Designing a minibinder against a Chloroflexota transporter-associated domain

How does a binder grip a surface where greasy leucine and isoleucine side chains lie among glycines, polar groups and charges of both signs? That is the problem posed by this site on a transporter-associated domain-containing protein from Chloroflexota.

The target, possibly one domain of that protein: MINEHTFQIDGSMRIEEANEEMGLSLPEGDDYETVAGLILSLLGHIPKPNEKLRYRGLKIVITEMKGLKIEKILLTREQQTATIQRVRHETEEEPKGKTTKDQKA

The starting minibinder, 84 residues long: SEEEEEEEIEEAMRRLRRTMRSDFRRVLELGRGESIEEVAHVLKIIARGIPRQFLENEPFRPLEPEMKRVGEELVDEALEEFLQ

Here is the predicted structure of the unmutated complex.
Amino acid sequence: MINEHTFQIDGSMRIEEANEEMGLSLPEGDDYETVAGLILSLLGHIPKPNEKLRYRGLKIVITEMKGLKIEKILLTREQQTATIQRVRHETEEEPKGKTTKDQKA
Amino acid sequence: SEEEEEEEIEEAMRRLRRTMRSDFRRVLELGRGESIEEVAHVLKIIARGIPRQFLENEPFRPLEPEMKRVGEELVDEALEEFLQ
């Protein structure tokens, strides 16, 4: 665990263990029991190194691949506010330009 | 019309097959030197993920059983190629 919002885990970590240790609610499937398996199921293809996806409020980055296997993953909890979601839905443009000032209070 | 809907369904199924074959080929390429059990495991997981994209579209729900059969067929096809 890097911090309260960001975790680096092995792709072989079981989903049950990840949910317990990190307070996550990742689903299990009939065909897989690991976080790597979930990611493959979500993507529907073998990812490239550093490929990113978003799932249920998590930003997931595949940081290391070995052939077919997802070796390392970086999970980040993203901000969850209704106001932000509404704005993104209506203005679906590139709203880049936000500074990192202290509006996080 | 009914005939237009049938053509859209056939086109969707052709896109599904094309997508699956392309993604499965990548699995076979990356899986050189892996056991057949490992390759089959990955193929089966991915085969379930691809139809999900199509199933999120309302017009494709009635096709779910056919999409699953196509996935199983193409996994078998890919595994036979892997063993050659």
């Amino acid at each position: 665990m890097i911090n309260e919002h960001t975790f680096q885990i092995d792709g072989s970590m079981r989903i049950e263990e990840a949910n317990e240790e990190m307070g996550l609610s990742l689903p299990e499937g009939d065909d897989y029991e690991t976080v790597a398996g979930l990611i493959l199921s979500l993507l529907g293809h073998i990812p490239k190194p550093n490929e990113k996806l978003r799932y249920r409020g998590l930003k997931i980055v595949i940081t290391e691949m070995k052939g077919l296997k997802i070796e390392k993953i970086l999970l980040t909890r993203e901000q969850q506010t209704a106001t932000i979601q509404r704005v993104r839905h209506e203005t679906e443009e590139e709203p880049k330009g936000k500074t990192t000032k202290d509006q996080k209070a | 019309s009914e005939e237009e809907e049938e053509e859209e369904i056939e086109e969707a199924m052709r896109r599904l097959r094309r997508t699956m074959r392309s993604d499965f080929r990548r699995v076979l390429e990356l899986g050189r030197g892996e056991s057949i059990e490992e390759v089959a495991h990955v193929l089966k997981i991915i085969a379930r993920g691809i139809p999900r994209q199509f199933l999120e579209n309302e017009p494709f729900r009635p096709l779910e059983p056919e999409m699953k059969r196509v996935g199983e067929e193409l996994v078998d096809e890919a595994l036979e190629e892997f063993l050659q």

All structures and outcomes here are computed, with no measured affinities behind them. Each variant is made from, and compared with, the best design so far, and only improvements are carried forward.

1. Q: In binder helix 2, R52 hydrogen-bonds to the backbone of target S41. Would the binder bind better or worse after R52K? A: Neither; predicted binding is similar. K52 makes no lasting contact, while binder Q53 now meets target L43. The hydrogen bond seems dispensable with lysine here.

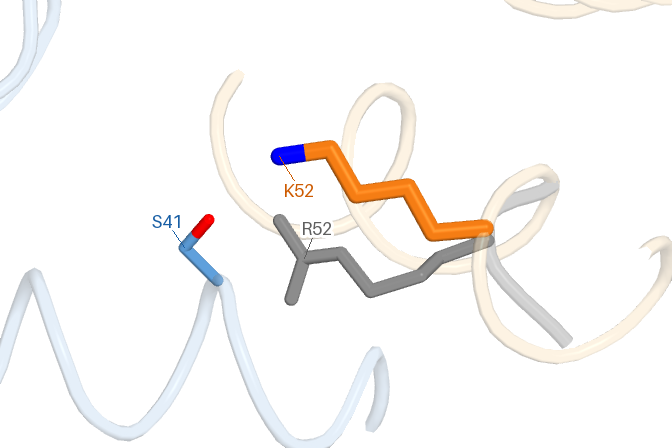
R52K near target S41, with the old side chain gray, the new one orange and target residues blue. These views use one predicted model apiece and draw its polar contacts as dashes; the description keeps to bonds found in a majority of the models.

2. Q: Binder D23, in helix 1, grazes target G44 and H45, while K44, in binder helix 2, has no steady partner. Are D23W and K44R together expected to enhance or reduce affinity? A: They are expected to enhance it, and both are kept. W23 rests against target H45, while R44 still lacks a partner. The added packing may help, but neither mutation can be credited alone.

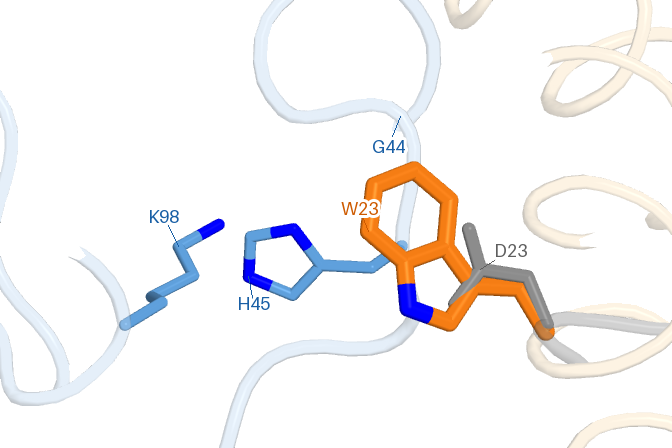
D23W near target G44, H45 and K98.

3. Q: E34, in a binder loop, brushes target L68 and K69. Which way does affinity move with E34W? A: Sharply downward, in the prediction. The binder can no longer be placed reliably. A bulky ring may fit poorly where an acid lay near the target's lysine.

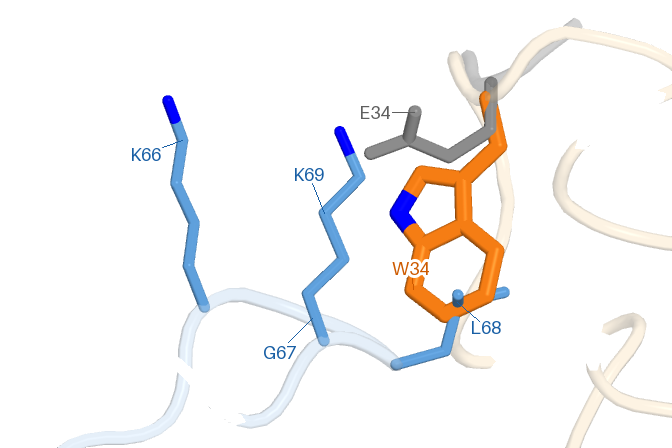
E34W laid onto the earlier pose, near target L68 and K69.

4. Q: Binder R52 hydrogen-bonds to target S41, including its backbone. What does R52W do to affinity? A: It greatly reduces predicted affinity. W52 lies against target L42 instead, and binder I50 loses target G44. A rigid ring probably cannot stand in for a flexible, charged chain.

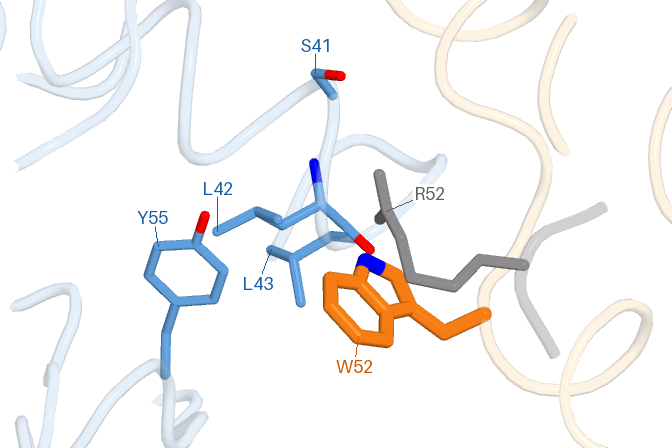
R52W near target S41, L42, L43 and Y55.

5. Q: L30, in binder helix 1, nestles against target I46 and L68. Is binding tighter, looser or the same with L30Y? A: Far looser, as modelled. Y30 keeps I46 but loses L68, and binder V42 loses target L40. Tyrosine may be too large and polar for this greasy patch.

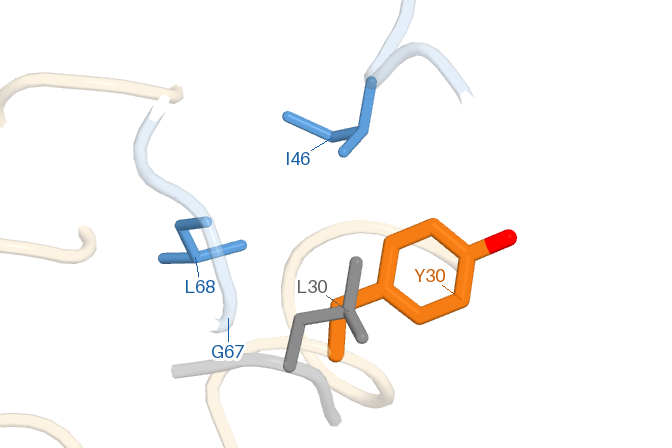
L30Y near target I46, G67 and L68.

6. Q: E38, in binder helix 2, leans on target K69. Would binding be better or worse after E38D? A: Worse, the prediction says. D38 has no steady contact, so the charge survives but the reach apparently does not. Aspartate also tends to suit helices less well.

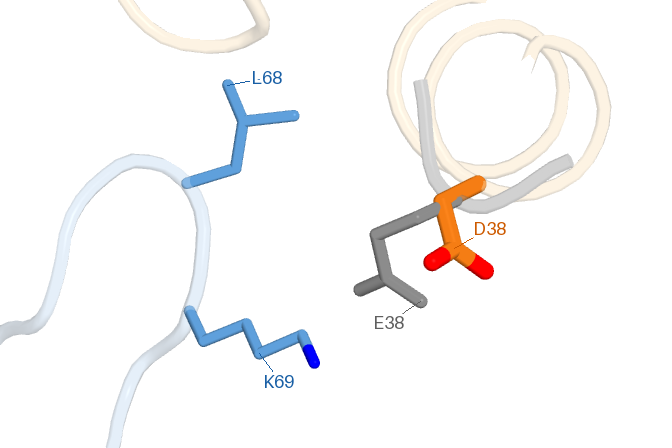
E38D near target L68 and K69.

7. Q: V27, in binder helix 1, sits against target I46 and L68. Is V27P expected to be affinity-enhancing or affinity-reducing? A: Expected to be strongly reducing. P27 retains only I46, the binder shifts, and its E38 leaves target K69. Proline probably distorts the helix.

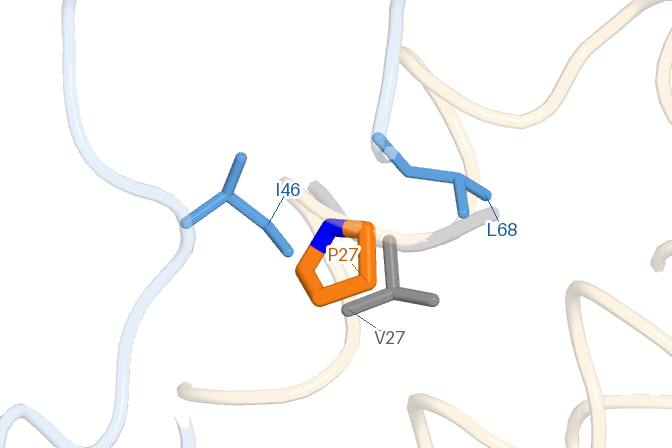
V27P near target I46 and L68.

8. Q: Binder R52 has its hydrogen bonding to target S41. Where does affinity go with R52G? A: Predicted affinity falls. G52 holds no contact, and binder I45 loses target G37. Since lysine is tolerated without that bonding, the cost may lie in lost charge or a floppier helix.

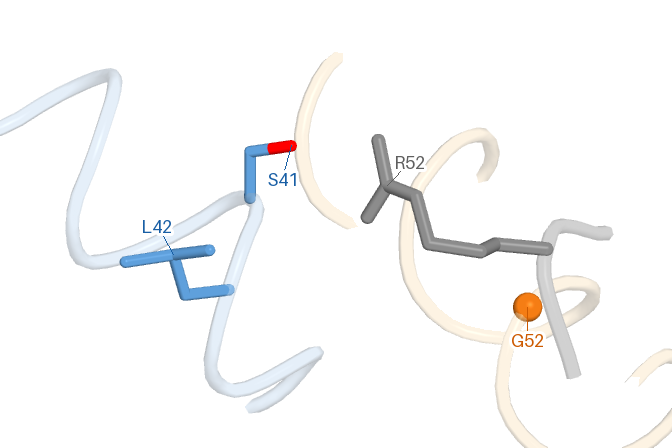
R52G near target S41 and L42.

9. Q: Binder loop residue E34 lightly touches target L68 and K69. Please excuse the basic question, but what does E34D do to affinity? A: It lowers the computed affinity. D34 brushes only L68, suggesting that glutamate's length helps bring its charge near K69.

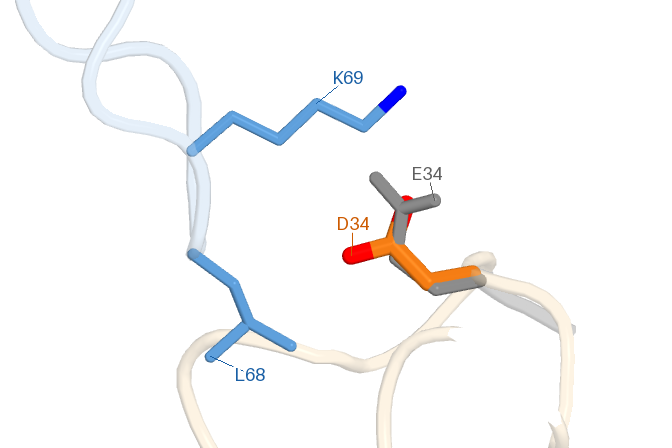
E34D near target L68 and K69.

10. Q: I45, in binder helix 2, is surrounded by target D31, Y32, G37, L40 and S41. What is the verdict on I45F: tighter, looser or the same? A: Much looser, by prediction. No trustworthy binding arrangement emerges, perhaps because the ring overfills a space that fits isoleucine.

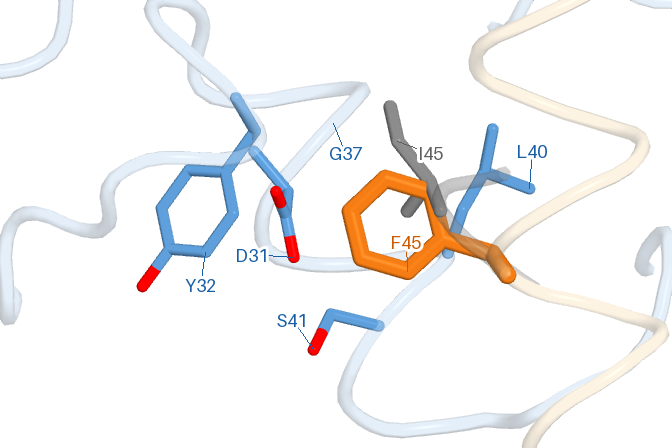
I45F near target D31, Y32, G37, L40 and S41.

11. Q: Q53, in binder helix 2, skims target L43. Would the binder do better or worse with Q53V? A: It is predicted to bind worse. V53 only grazes target L42 and L43, and binder R52 loses its bond to the backbone of target S41. Valine, branched close to the backbone, may unsettle this helical turn.

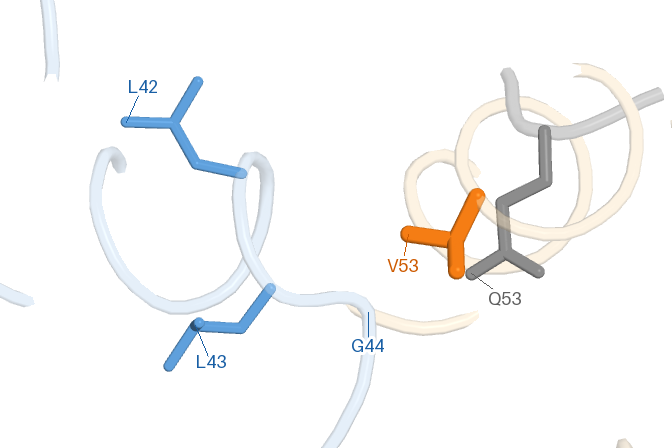
Q53V near target L42, L43 and G44.

12. Q: W23, in binder helix 1, rests on target H45. Should W23Q enhance or reduce affinity? A: It is expected to enhance it, making this variant the best design so far. Q23 still packs against H45, although binder E38 loses target K69. Neither the ring nor that lysine contact seems essential, and a neutral amide may suit the polar histidine better.

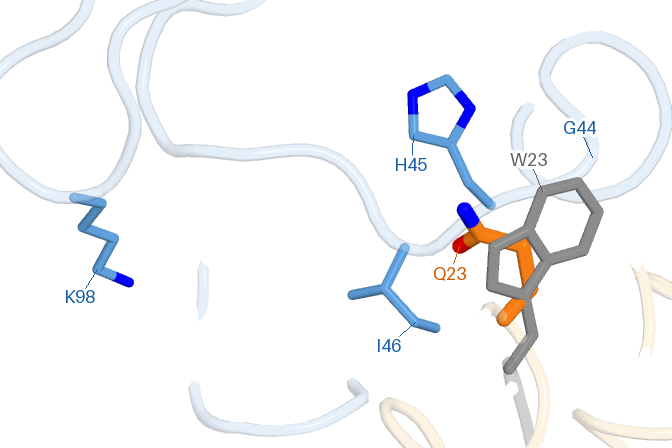
W23Q near target G44, H45, I46 and K98.

13. Q: In binder helix 2, H41 hydrogen-bonds to the backbone of target D31, while binder L43 has no steady target contact. Which way does affinity move with H41R and L43M? A: Predicted affinity stays about level. The binder shifts, and neither new residue holds a contact. The contacts do not explain why losing the bond costs so little.

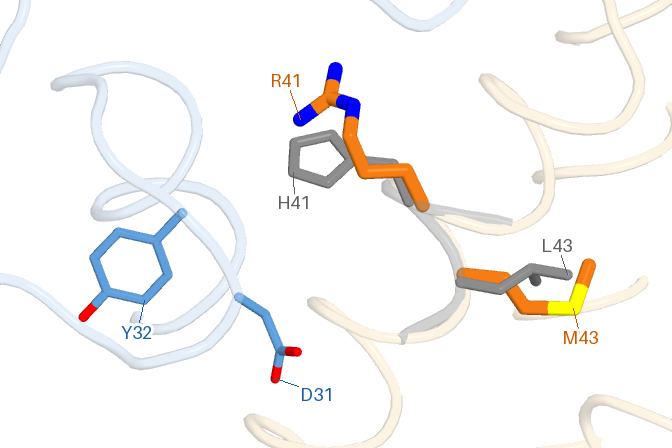
H41R and L43M, with target D31 and Y32.

14. Q: G31, in binder helix 1, just reaches target L68. What does G31L do to affinity? A: It cuts predicted affinity steeply, and the binder's placement becomes uncertain. There is probably no room for a large side chain here.

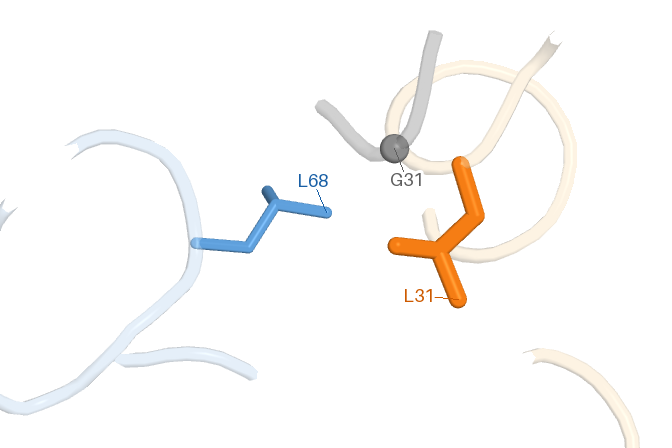
G31L near target L68.

15. Q: V75, in binder helix 3, has no regular contact with the target. Is binding tighter, looser or the same with V75I? A: About the same, as computed, presumably because I75 is also away from the interface. Elsewhere, binder I46 trades target I46 for target L40.

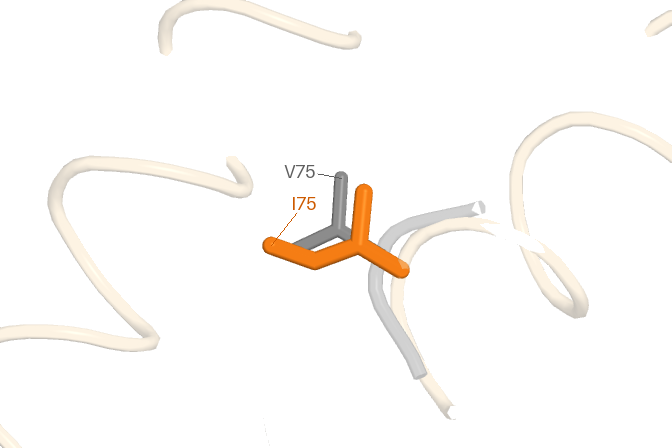
V75I, with no target residue close enough to draw.

16. Q: Binder Q53 now hydrogen-bonds to the backbone of target L43. Would binding be better or worse after Q53S? A: Neither; it is predicted to be similar. S53 has no lasting contact, so that bond appears optional. A small polar residue may be easier to accommodate here than valine.

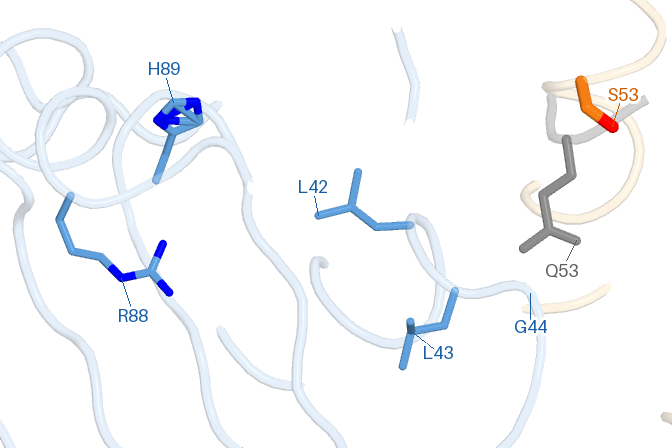
Q53S near target L42, L43 and G44.

17. Q: In binder helix 2, G49 grazes target S41 and G44, while binder E56 has no steady partner. Are G49Q and E56Q together expected to enhance or reduce affinity? A: They are expected to reduce it greatly. Q49 presses on target G44, and Q56 stays unengaged. Binder L30 gains target G67, binder E38 gains target L68, and binder E34 forms a salt bridge with target K69. However, binder V27 and V42 lose target L68, and binder I45 loses target D31. Bulk at position 49 may pry the interface out of register, though the charge lost at 56 could also matter.

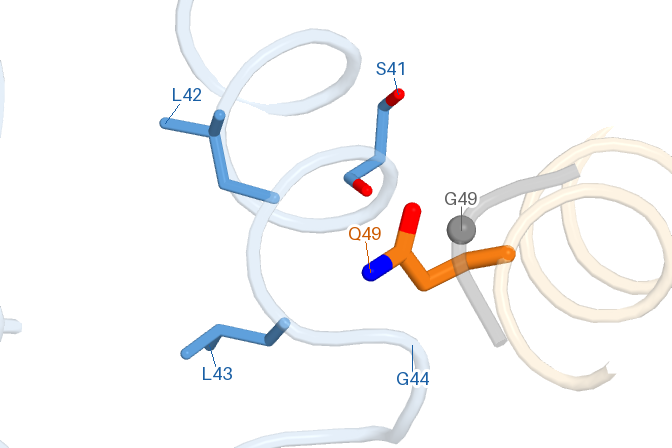
G49Q near target S41, L42, L43 and G44.

The best design overall is variant 12, which carries D23Q and K44R relative to the start and is predicted to bind far better.

Its sequence: SEEEEEEEIEEAMRRLRRTMRSQFRRVLELGRGESIEEVAHVLRIIARGIPRQFLENEPFRPLEPEMKRVGEELVDEALEEFLQ

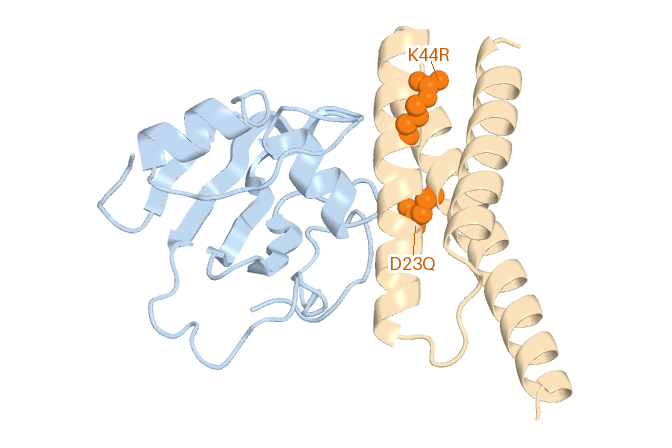
The whole final complex, with the target pale blue, the binder pale orange and side chains that differ from the start as orange spheres.

What does this target want from a binder? The predictions favor a core of moderately sized aliphatic side chains. In the confidently modelled interface, binder V27 and L30 cover target I46 and L68, with binder V42 also on L68. Binder I45 fits among target D31, Y32, G37, L40 and S41, while binder I46 and I50 lie over the target loop around G44.

Around that core, binder H41 bonds to the backbone of target D31, and binder R48 pairs with its charge. On the binder, the predictions favor glutamine at 23 against target H45, glutamate over aspartate at 34 and 38, arginine or lysine at 52, and glutamine or serine at 53. Binder R44 is retained, with no demonstrated role of its own.

They disfavor aromatic rings at binder positions 30, 34, 45 and 52, proline at 27, glycine at 52 and valine at 53. Binder G31, and probably G49, are best left small.